The binder, an antibody Fv, covered a largely helical surface of a helix-turn-helix domain-containing protein from Aurantimonadaceae, where acidic and basic side chains lay among exposed leucines. All structures were predicted, and every ranking reflects computed rather than measured binding.

Target sequence: MTEAEAVSLKEAARRVRLSVDTIRRLNAKHGIGRQMGPRSPIEVSMPAVVMLRHGDLEALELLRLGRRQEPAVRRYLELAGSVQG

Starting design: VH: EVQLQESGPSLVKPSQTLSLTCSVTGDSITKILRSWIRKFPGNKLEYMGYIDSRGSADYHPSLKSRISITRDTSKNQYYLQLNSVTTEDTATYYCARSLGDYWGQGTSVTVSS VL: DIVLTQSPATLSVTPGDSVSLSCRASQSVSNNLHWYQQKSHESPRLLIKYATNRESGIPSRFSGSGSGTDFTLSINSVETEDFGMYFCQQISNFPVTFGGGTKLEIK

The predicted pose of the binder on its target:
């Protein structure tokens, strides 16, 4: 995930209107986040969270592979794209 | 229960086309991408390519000139075609769900005169 | 292409030993690395997803660690059914690539 796509668990939960615990469970199951160090907060890929919210596991796999030019992925990058919002 | 089963010839002559079928039960092939992967003698694995839920395929660059992955959604099957085979295409061929979260049992293909 | 180098090529152990298998990537793959087991005459089985996430049904003696370029699969107290081949796979960049494998065999 790019730096612009990385958000906190709390921010992801706010943007997709799910609980922080739900975002935590999605990360545990699908590996959509990172922790920069053992005491650092977990960040998650906002496009990946949106893909999971829509149940689109294929787009998620293509995102991981870096197939960002494919229409199936680009639509979620756009939906998640306002990091200044 | 999800099952993937490869089928096709076990022996193919050099320069011919290798054609394999993956028959899928217990899951729709249109839900998620589907892969072909092969294992050479000596335990080397090669990811060959995928077909996605919309029927669009992409391939390992080294195979791109001679490979085709297609599907028949009414039969819930997808296919591998590899043209102009040589003895170096001798391998066990696997179909797999997604990038490998579930694999078929594999089919051994020998390319020999 | 991202090259995955697995070491050692062969690891001979007695049941009950604890072991670590290494996978090193030629460039960062972040956490986009999976581990597979393949026993003789069987298909590969997914063990660990995304470097650390044990797949459902996989015994707790298997664990994965690492990120970026250096990854480890650990097996605590090897059991007789654990002998076979172990492969790492990166899914960070197309084409998807696998490591050359580590053979875990009985001493």
């Amino acid at each position: 995930m790019t730096e612009a796509e990385a958000v906190s668990l709390k921010e992801a939960a706010r943007r997709v209107r799910l609980s922080v615990d739900t975002i935590r469970r999605l990360n545990a199951k699908h590996g959509i986040g990172r922790q920069m160090g053992p005491r650092s907060p977990i960040e998650v890929s906002m496009p990946a969270v949106v893909m999971l919210r829509h149940g689109d596991l294929e787009a998620l796999e293509l995102l991981r592979l870096g197939r960002r030019q494919e229409p199936a992925v680009r639509r979620y990058l756009e939906l998640a794209g306002s990091v200044q919002g | 229960e999800v099952q993937l089963q490869e089928s096709g010839p076990s022996l193919v002559k050099p320069s011919q086309t290798l054609s394999l079928t993956c028959s899928v039960t217990g899951d729709s092939i249109t839900k998620i991408l589907r892969s072909w992967i092969r294992k050479f003698p000596g335990n080397k694995l090669e990811y060959m390519g995928y077909i996605d839920s919309r029927g669009s395929a992409d391939y390992h660059p080294s195979l791109k000139s001679r490979i085709s992955i297609t599907r028949d959604t009414s039969k819930n099957q997808y296919y591998l075609q590899l043209n102009s085979v040589t003895t170096e295409d001798t391998a066990t061929y696997y179909c797999a769900r997604s990038l490998g979260d579930y694999w078929g049992q594999g089919t051994s293909v020998t390319v020999s005169s | 292409d991202i090259v995955l180098t697995q070491s050692p090529a062969t690891l001979s152990v007695t049941p009950g030993d604890s072991v670590s298998l290494s996978c090193r990537a030629s460039q960062s793959v972040s956490n986009n690395l999976h581990w597979y087991q393949q026993k003789s005459h069987e298909s590969p089985r997914l063990l660990i997803k995304y470097a650390t996430n044990r797949e459902s049904g996989i015994p707790s003696r298997f664990s994965g660690s690492g990120s970026g370029t250096d990854f480890t699969l650990s097996i605590n107290s090897v059991e007789t059914e654990d002998f076979g081949m172990y492969f790492c796979q990166q899914i960070s960049n197309f084409p998807v690539t696998f490591g050359g494998g580590t053979k875990l065999e009985i001493k």

Numbering is sequential along each chain. Binder residues are labelled heavy or light, and all others belong to the target. At the start, the heavy chain lay over E58, E61, L62 and E70, the light chain over A28, H30, G31 and R64, and both reached L65 and R67.

## Candidate 1: light S92G

Light S92G ranked better than the starting design and was carried forward. The serine, in CDR-L3, had only grazed target R64, L65 and G66, and glycine stayed in marginal contact with R64 and L65. The contacts did not explain the gain, although glycine may have let the loop settle more easily.

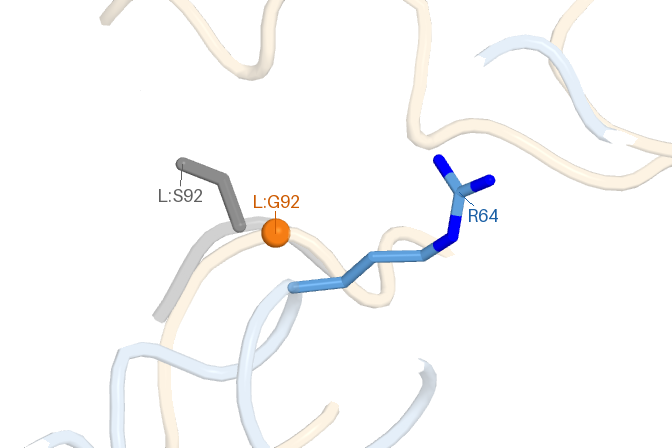
Light S92G beside target R64, with the old side chain gray, the new one orange and target residues blue. Dashes in these pictures mark polar contacts in a single prediction; the text goes by what most predictions agree on, which may be fewer bonds.

## Candidate 2: heavy D52Y

Heavy D52Y ranked worse than the best design so far and was dropped. The CDR-H2 aspartate had sat near the like charges of target E58 and E70. Tyrosine lay against both and against L62, and hydrogen-bonded to E70. However, heavy L33 lost its backbone hydrogen bond to E58, suggesting that the bulky ring disturbed a neighbouring anchor.

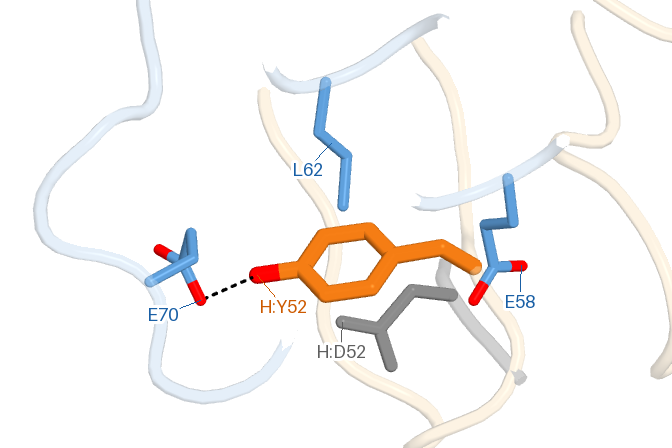
Heavy D52Y with target E58, L62 and E70.

## Candidate 3: heavy L99F

With heavy L99F the design ranked better, and the mutation was kept. Like leucine, the phenylalanine in CDR-H3 rested on target E61 and L65, and heavy I32 now also met E61. The broader ring probably covered L65 and the aliphatic part of E61 more fully.

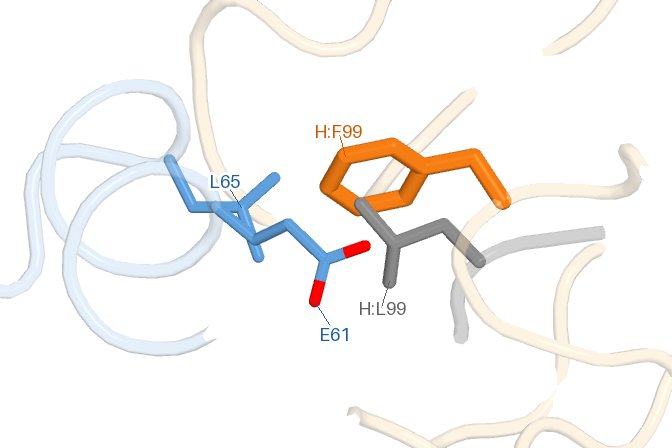
Heavy L99F with target E61 and L65.

## Candidate 4: heavy F99Y

Heavy F99Y ranked far worse, so phenylalanine stayed. Tyrosine lost the packing against target L65 and only brushed E61, and a new hydrogen bond from heavy Y50 to R67 did not compensate. With these neighbouring residues, the added hydroxyl apparently could not be accommodated without unseating the ring.

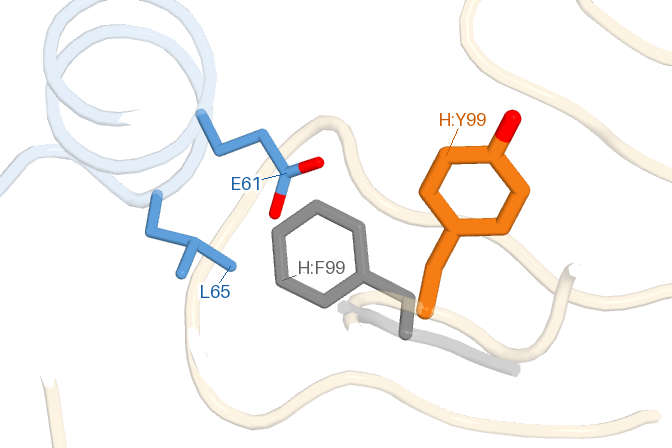
Heavy F99Y with target E61 and L65.

## Candidate 5: light N53D

Light N53D ranked far worse and was discarded. The CDR-L2 asparagine had hydrogen-bonded to the backbone of target A28 and K29, whereas aspartate made only glancing contact. An amide can donate hydrogen bonds to backbone carbonyls and a carboxylate cannot, which probably accounted for the loss.

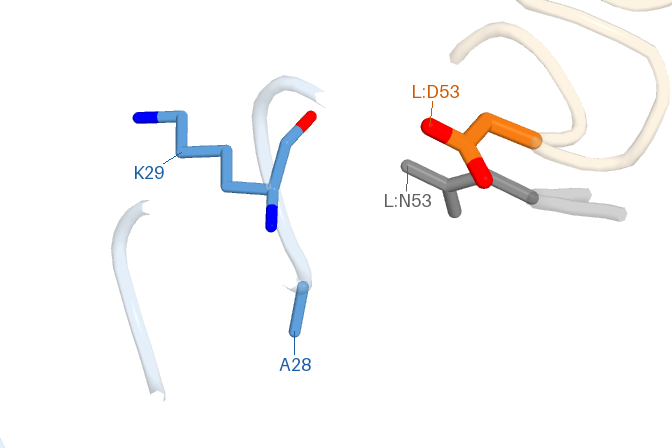
Light N53D with target A28 and K29.

## Candidate 6: heavy D52I

Heavy D52I left the ranking about the same and was not adopted. Isoleucine replaced the like-charge approach to target E58 and E70 with packing against E58, L62 and E70, and heavy R54 settled against E70 and P71. Meanwhile heavy L33 lost its packing with E58 and L62, and light F94 its packing with L65. Gains and losses appeared to cancel.

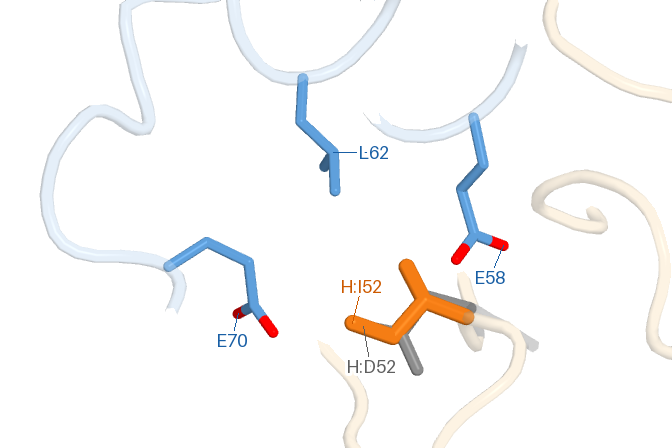
Heavy D52I with target E58, L62 and E70.

## Candidate 7: heavy I32N/D52F and light N32D/I91N

Together, heavy I32N/D52F and light N32D/I91N ranked far worse, and none was retained. The binder shifted on the target. Heavy F52 lay against E58, E61, L62 and L65, and heavy R54 formed a salt bridge with E58, but heavy L33 lost its backbone bond to E58 and its packing there and at L62. Heavy N32 gave up the isoleucine's packing against E61. Light N91 still met R64, whereas light D32 lost the asparagine's hydrogen bond and packing with that arginine. No single mutation could be blamed.

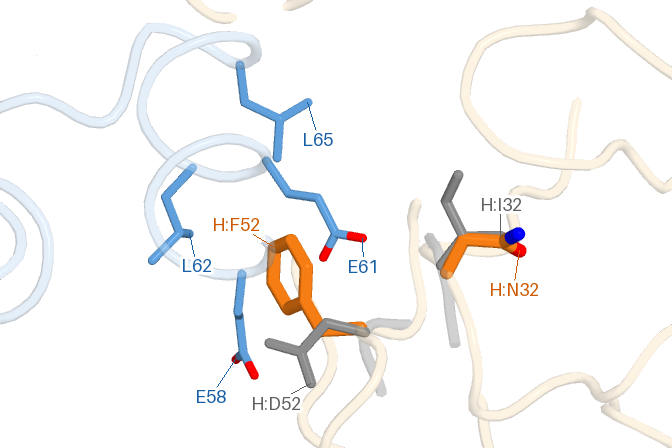
Heavy D52F and I32N with target E58, E61, L62 and L65, the old binder laid onto the new pose.

## Candidate 8: light N93L

The ranking was essentially unchanged by light N93L, and asparagine stayed. Both side chains only skimmed target R64 and L65, so this CDR-L3 position seemed to offer leucine little surface to bury.

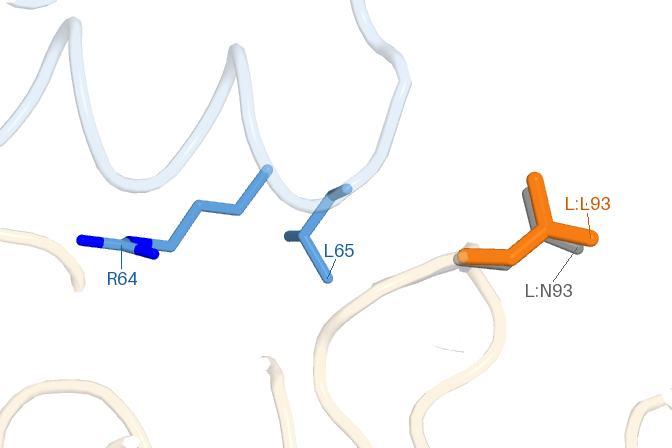
Light N93L with target R64 and L65.

## Candidate 9: heavy F99I

Heavy F99I ranked worse and was set aside. Isoleucine scarcely reached target E61 and L65, which the ring had covered. Heavy I32, L33 and S98 also lost contacts with E61, although light Y50 gained a hydrogen bond to it. The shorter, β-branched side chain probably left this site underfilled.

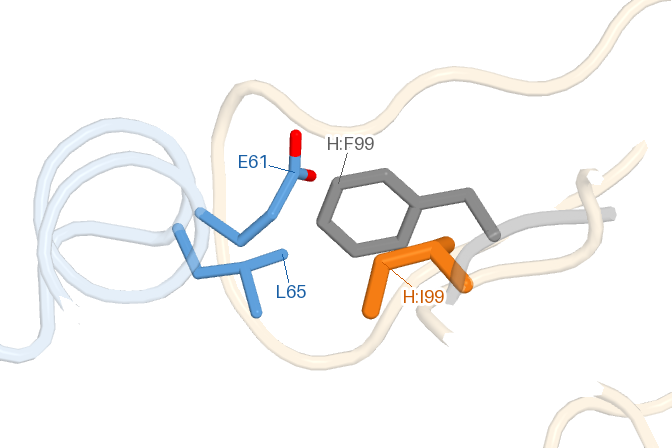
Heavy F99I with target E61 and L65.

## Candidate 10: heavy R54N/S98A and light Y50I/F94Y

The combination of heavy R54N/S98A and light Y50I/F94Y ranked worse and was not kept. Light I50 still met target R64 but no longer covered H30 and G31 as tyrosine had. Heavy A98 lost the serine's hydrogen bond to E61, and heavy N54 lost the arginine's faint contact with E70, P71 and A72. Light Y94 preserved the backbone bond to L65 and the packing against L65 and R67. Any of the losses could have contributed.

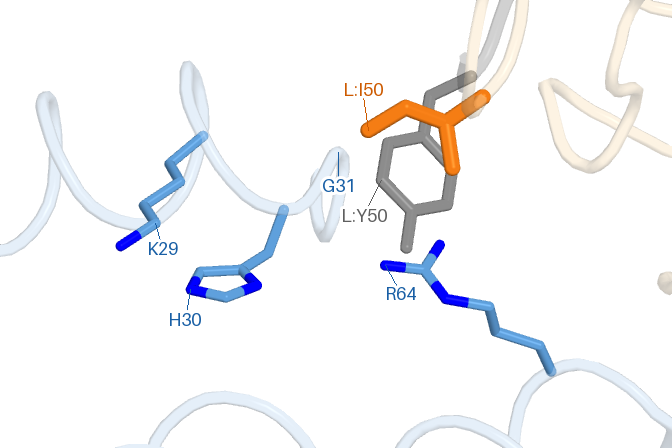
Light Y50I with target K29, H30, G31 and R64.

## Candidate 11: heavy R54G

On its own, heavy R54G ranked worse, and arginine was retained. The CDR-H2 arginine had only grazed target E70, P71 and A72, and glycine made no lasting contact. So small a change hardly explained the result, but the positive charge may have helped near E70, or glycine may have loosened the loop.

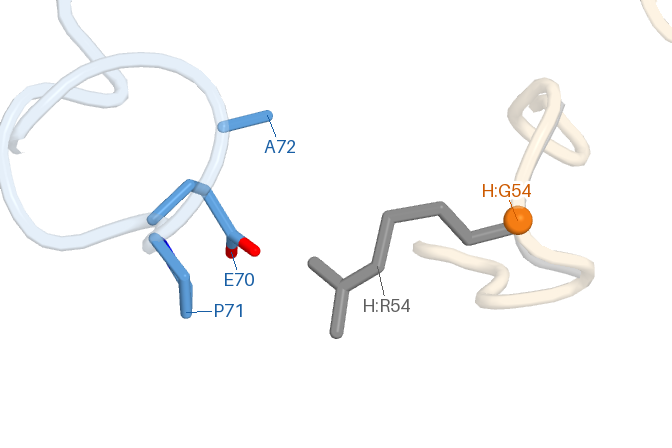
Heavy R54G with target E70, P71 and A72.

## Candidate 12: heavy K31R

Heavy K31R ranked about level with the best design so far and was not taken up. Lysine and arginine alike made only marginal contact with target E58 from CDR-H1, and neither formed a salt bridge.

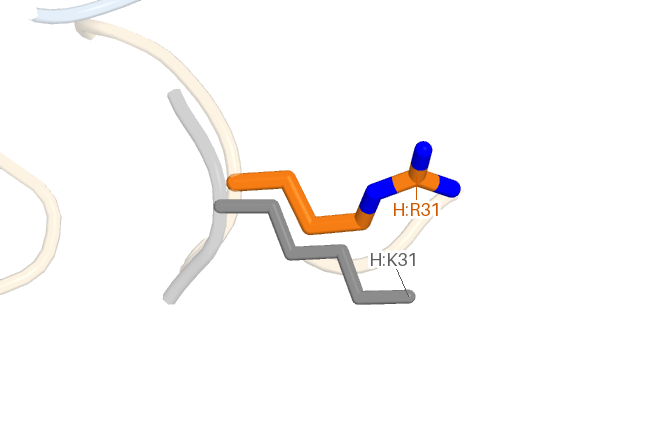
Heavy K31R, with no target residue close enough to be drawn.

## Candidate 13: light N93I

Light N93I ranked worse and was dropped. Isoleucine skimmed target R64 and L65 as asparagine had, but the adjacent light F94 lost its backbone-to-backbone hydrogen bond with L65. Because leucine had been tolerated, β-branching rather than hydrophobicity was the likelier cause, perhaps through a change in loop shape.

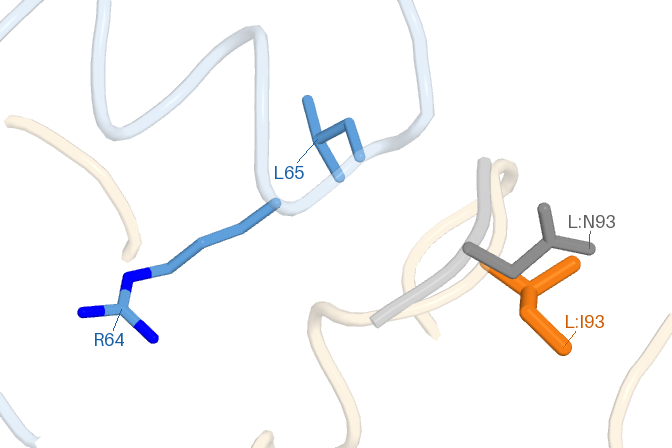
Light N93I with target R64 and L65.

## Candidate 14: heavy K31N

Heavy K31N made no clear difference to the ranking, and lysine stayed. Asparagine kept the same faint contact with target E58, suggesting that positive charge at this position contributed little.

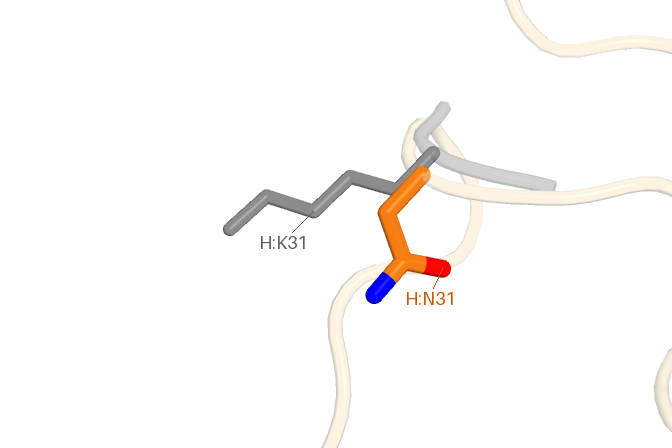
Heavy K31N, with no target residue close enough to be drawn.

## Candidate 15: light N53S

With light N53S the design ranked about the same, and asparagine was kept. Serine retained the hydrogen bond to the backbone of target A28, though not that to K29. Set beside the aspartate result, this suggested that a small neutral donor was sufficient.

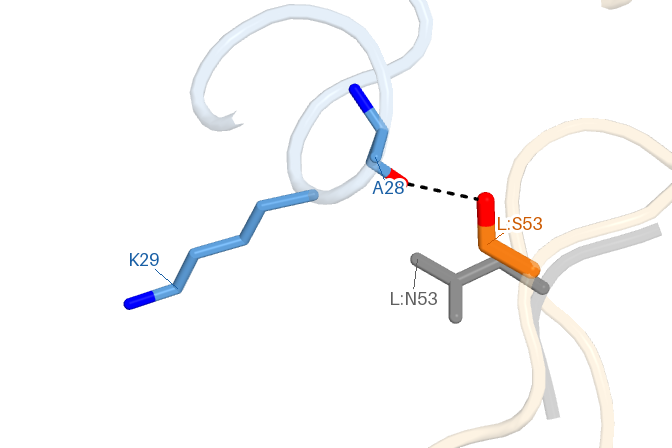
Light N53S with target A28 and K29.

## Candidate 16: heavy K31S/D52I/S98V/F99Y

Heavy K31S/D52I/S98V/F99Y ranked better and became the best design so far. Heavy Y99 kept the ring's packing against target E61 and L65 and hydrogen-bonded to E61, while heavy V98 gave up the serine's bond to that glutamate. Heavy I52 replaced a like charge with packing against E58, L62 and E70, and heavy S31 lost the lysine's faint contact with E58. Elsewhere, heavy I32 moved from E61 to L57 and E58, and light Y50 gained a hydrogen bond to R64, while light N31 lost one to the backbone of G31.

Alone, heavy F99Y had ranked far worse and heavy D52I about the same, so the gain depended on context. Removing the hydroxyl of heavy S98 may have freed E61 for the tyrosine, but no variant isolated that pairing.

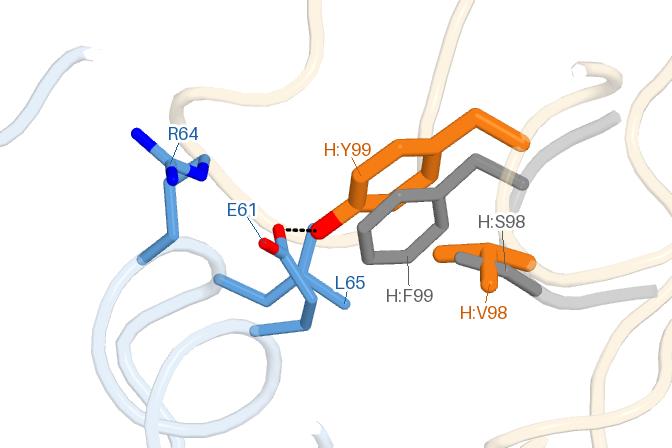
Heavy F99Y and S98V with target E61, R64 and L65.

## Candidate 17: heavy S31K/Y99L and light I91G/V96I

Heavy S31K/Y99L with light I91G/V96I ranked far worse and was discarded. Heavy L99 only brushed target E61, losing the tyrosine's hydrogen bond and its packing against E61 and L65, and light G91 lost the isoleucine's packing against R64. Light I96 made closer contact with L65 than valine had, and heavy K31 grazed L57 and E58. The backbone bond of heavy L33 moved from E58 to E61, and heavy I32 and Y50 lost their packing with E58 and L62, respectively. Shrinking two central side chains plausibly unsettled the interface, though their effects were not separated.

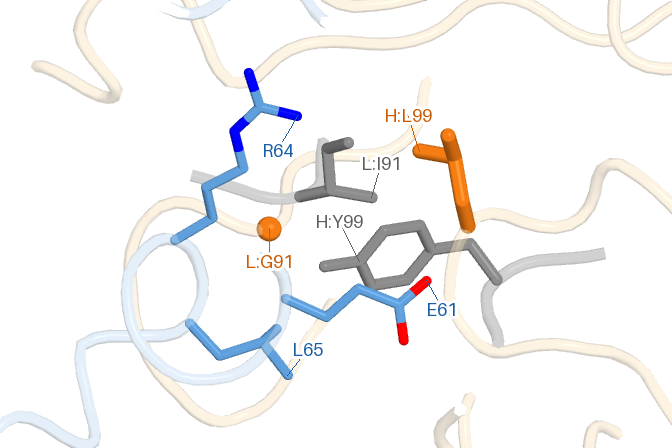
Heavy Y99L and light I91G with target E61, R64 and L65.

## Final design and target preferences

Candidate 16 was the best overall. It differed from the start by heavy K31S/D52I/S98V/L99Y and light S92G, ranked far better than the starting design, and had a confidently predicted interface.

Final design: VH: EVQLQESGPSLVKPSQTLSLTCSVTGDSITSILRSWIRKFPGNKLEYMGYIISRGSADYHPSLKSRISITRDTSKNQYYLQLNSVTTEDTATYYCARVYGDYWGQGTSVTVSS VL: DIVLTQSPATLSVTPGDSVSLSCRASQSVSNNLHWYQQKSHESPRLLIKYATNRESGIPSRFSGSGSGTDFTLSINSVETEDFGMYFCQQIGNFPVTFGGGTKLEIK

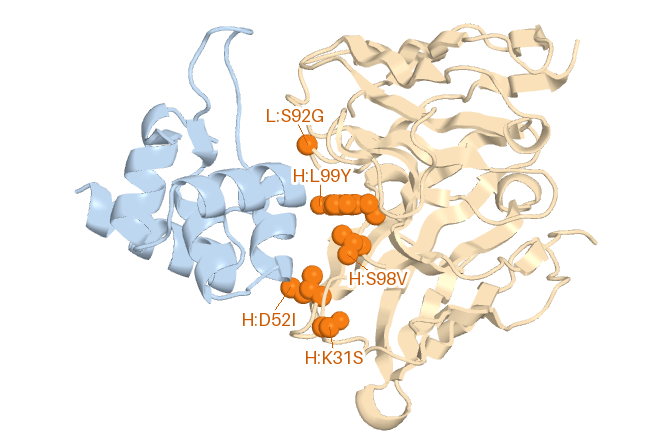
The whole final complex, with the target pale blue, the binder pale orange and side chains that differ from the start as orange spheres.

The predictions favored an aromatic ring at heavy 99 over target E61 and L65: phenylalanine in the original surroundings, or tyrosine when accompanied by heavy S31, I52 and V98. That combination also placed a nonpolar heavy 52 against E58, L62 and E70. Target E58 was held by hydrogen bonds from heavy S53 and the backbone of heavy L33, while heavy R54 and D58 formed salt bridges with E70 and R67, respectively.

On the light chain, the predictions favored a neutral donor at light 53 for the A28 backbone, glycine at light 92, and an intact backbone bond from light F94 to L65. Light N32, Y50 and I91 surrounded R64, with the tyrosine also covering H30 and G31, although these were changed only in combinations. Heavy 31 tolerated varied polar side chains. The predictions disfavored aspartate at light 53, isoleucine at light 93 or heavy 99, glycine at heavy 54, and a bulky ring at heavy 52 that came at the cost of the backbone bond to E58.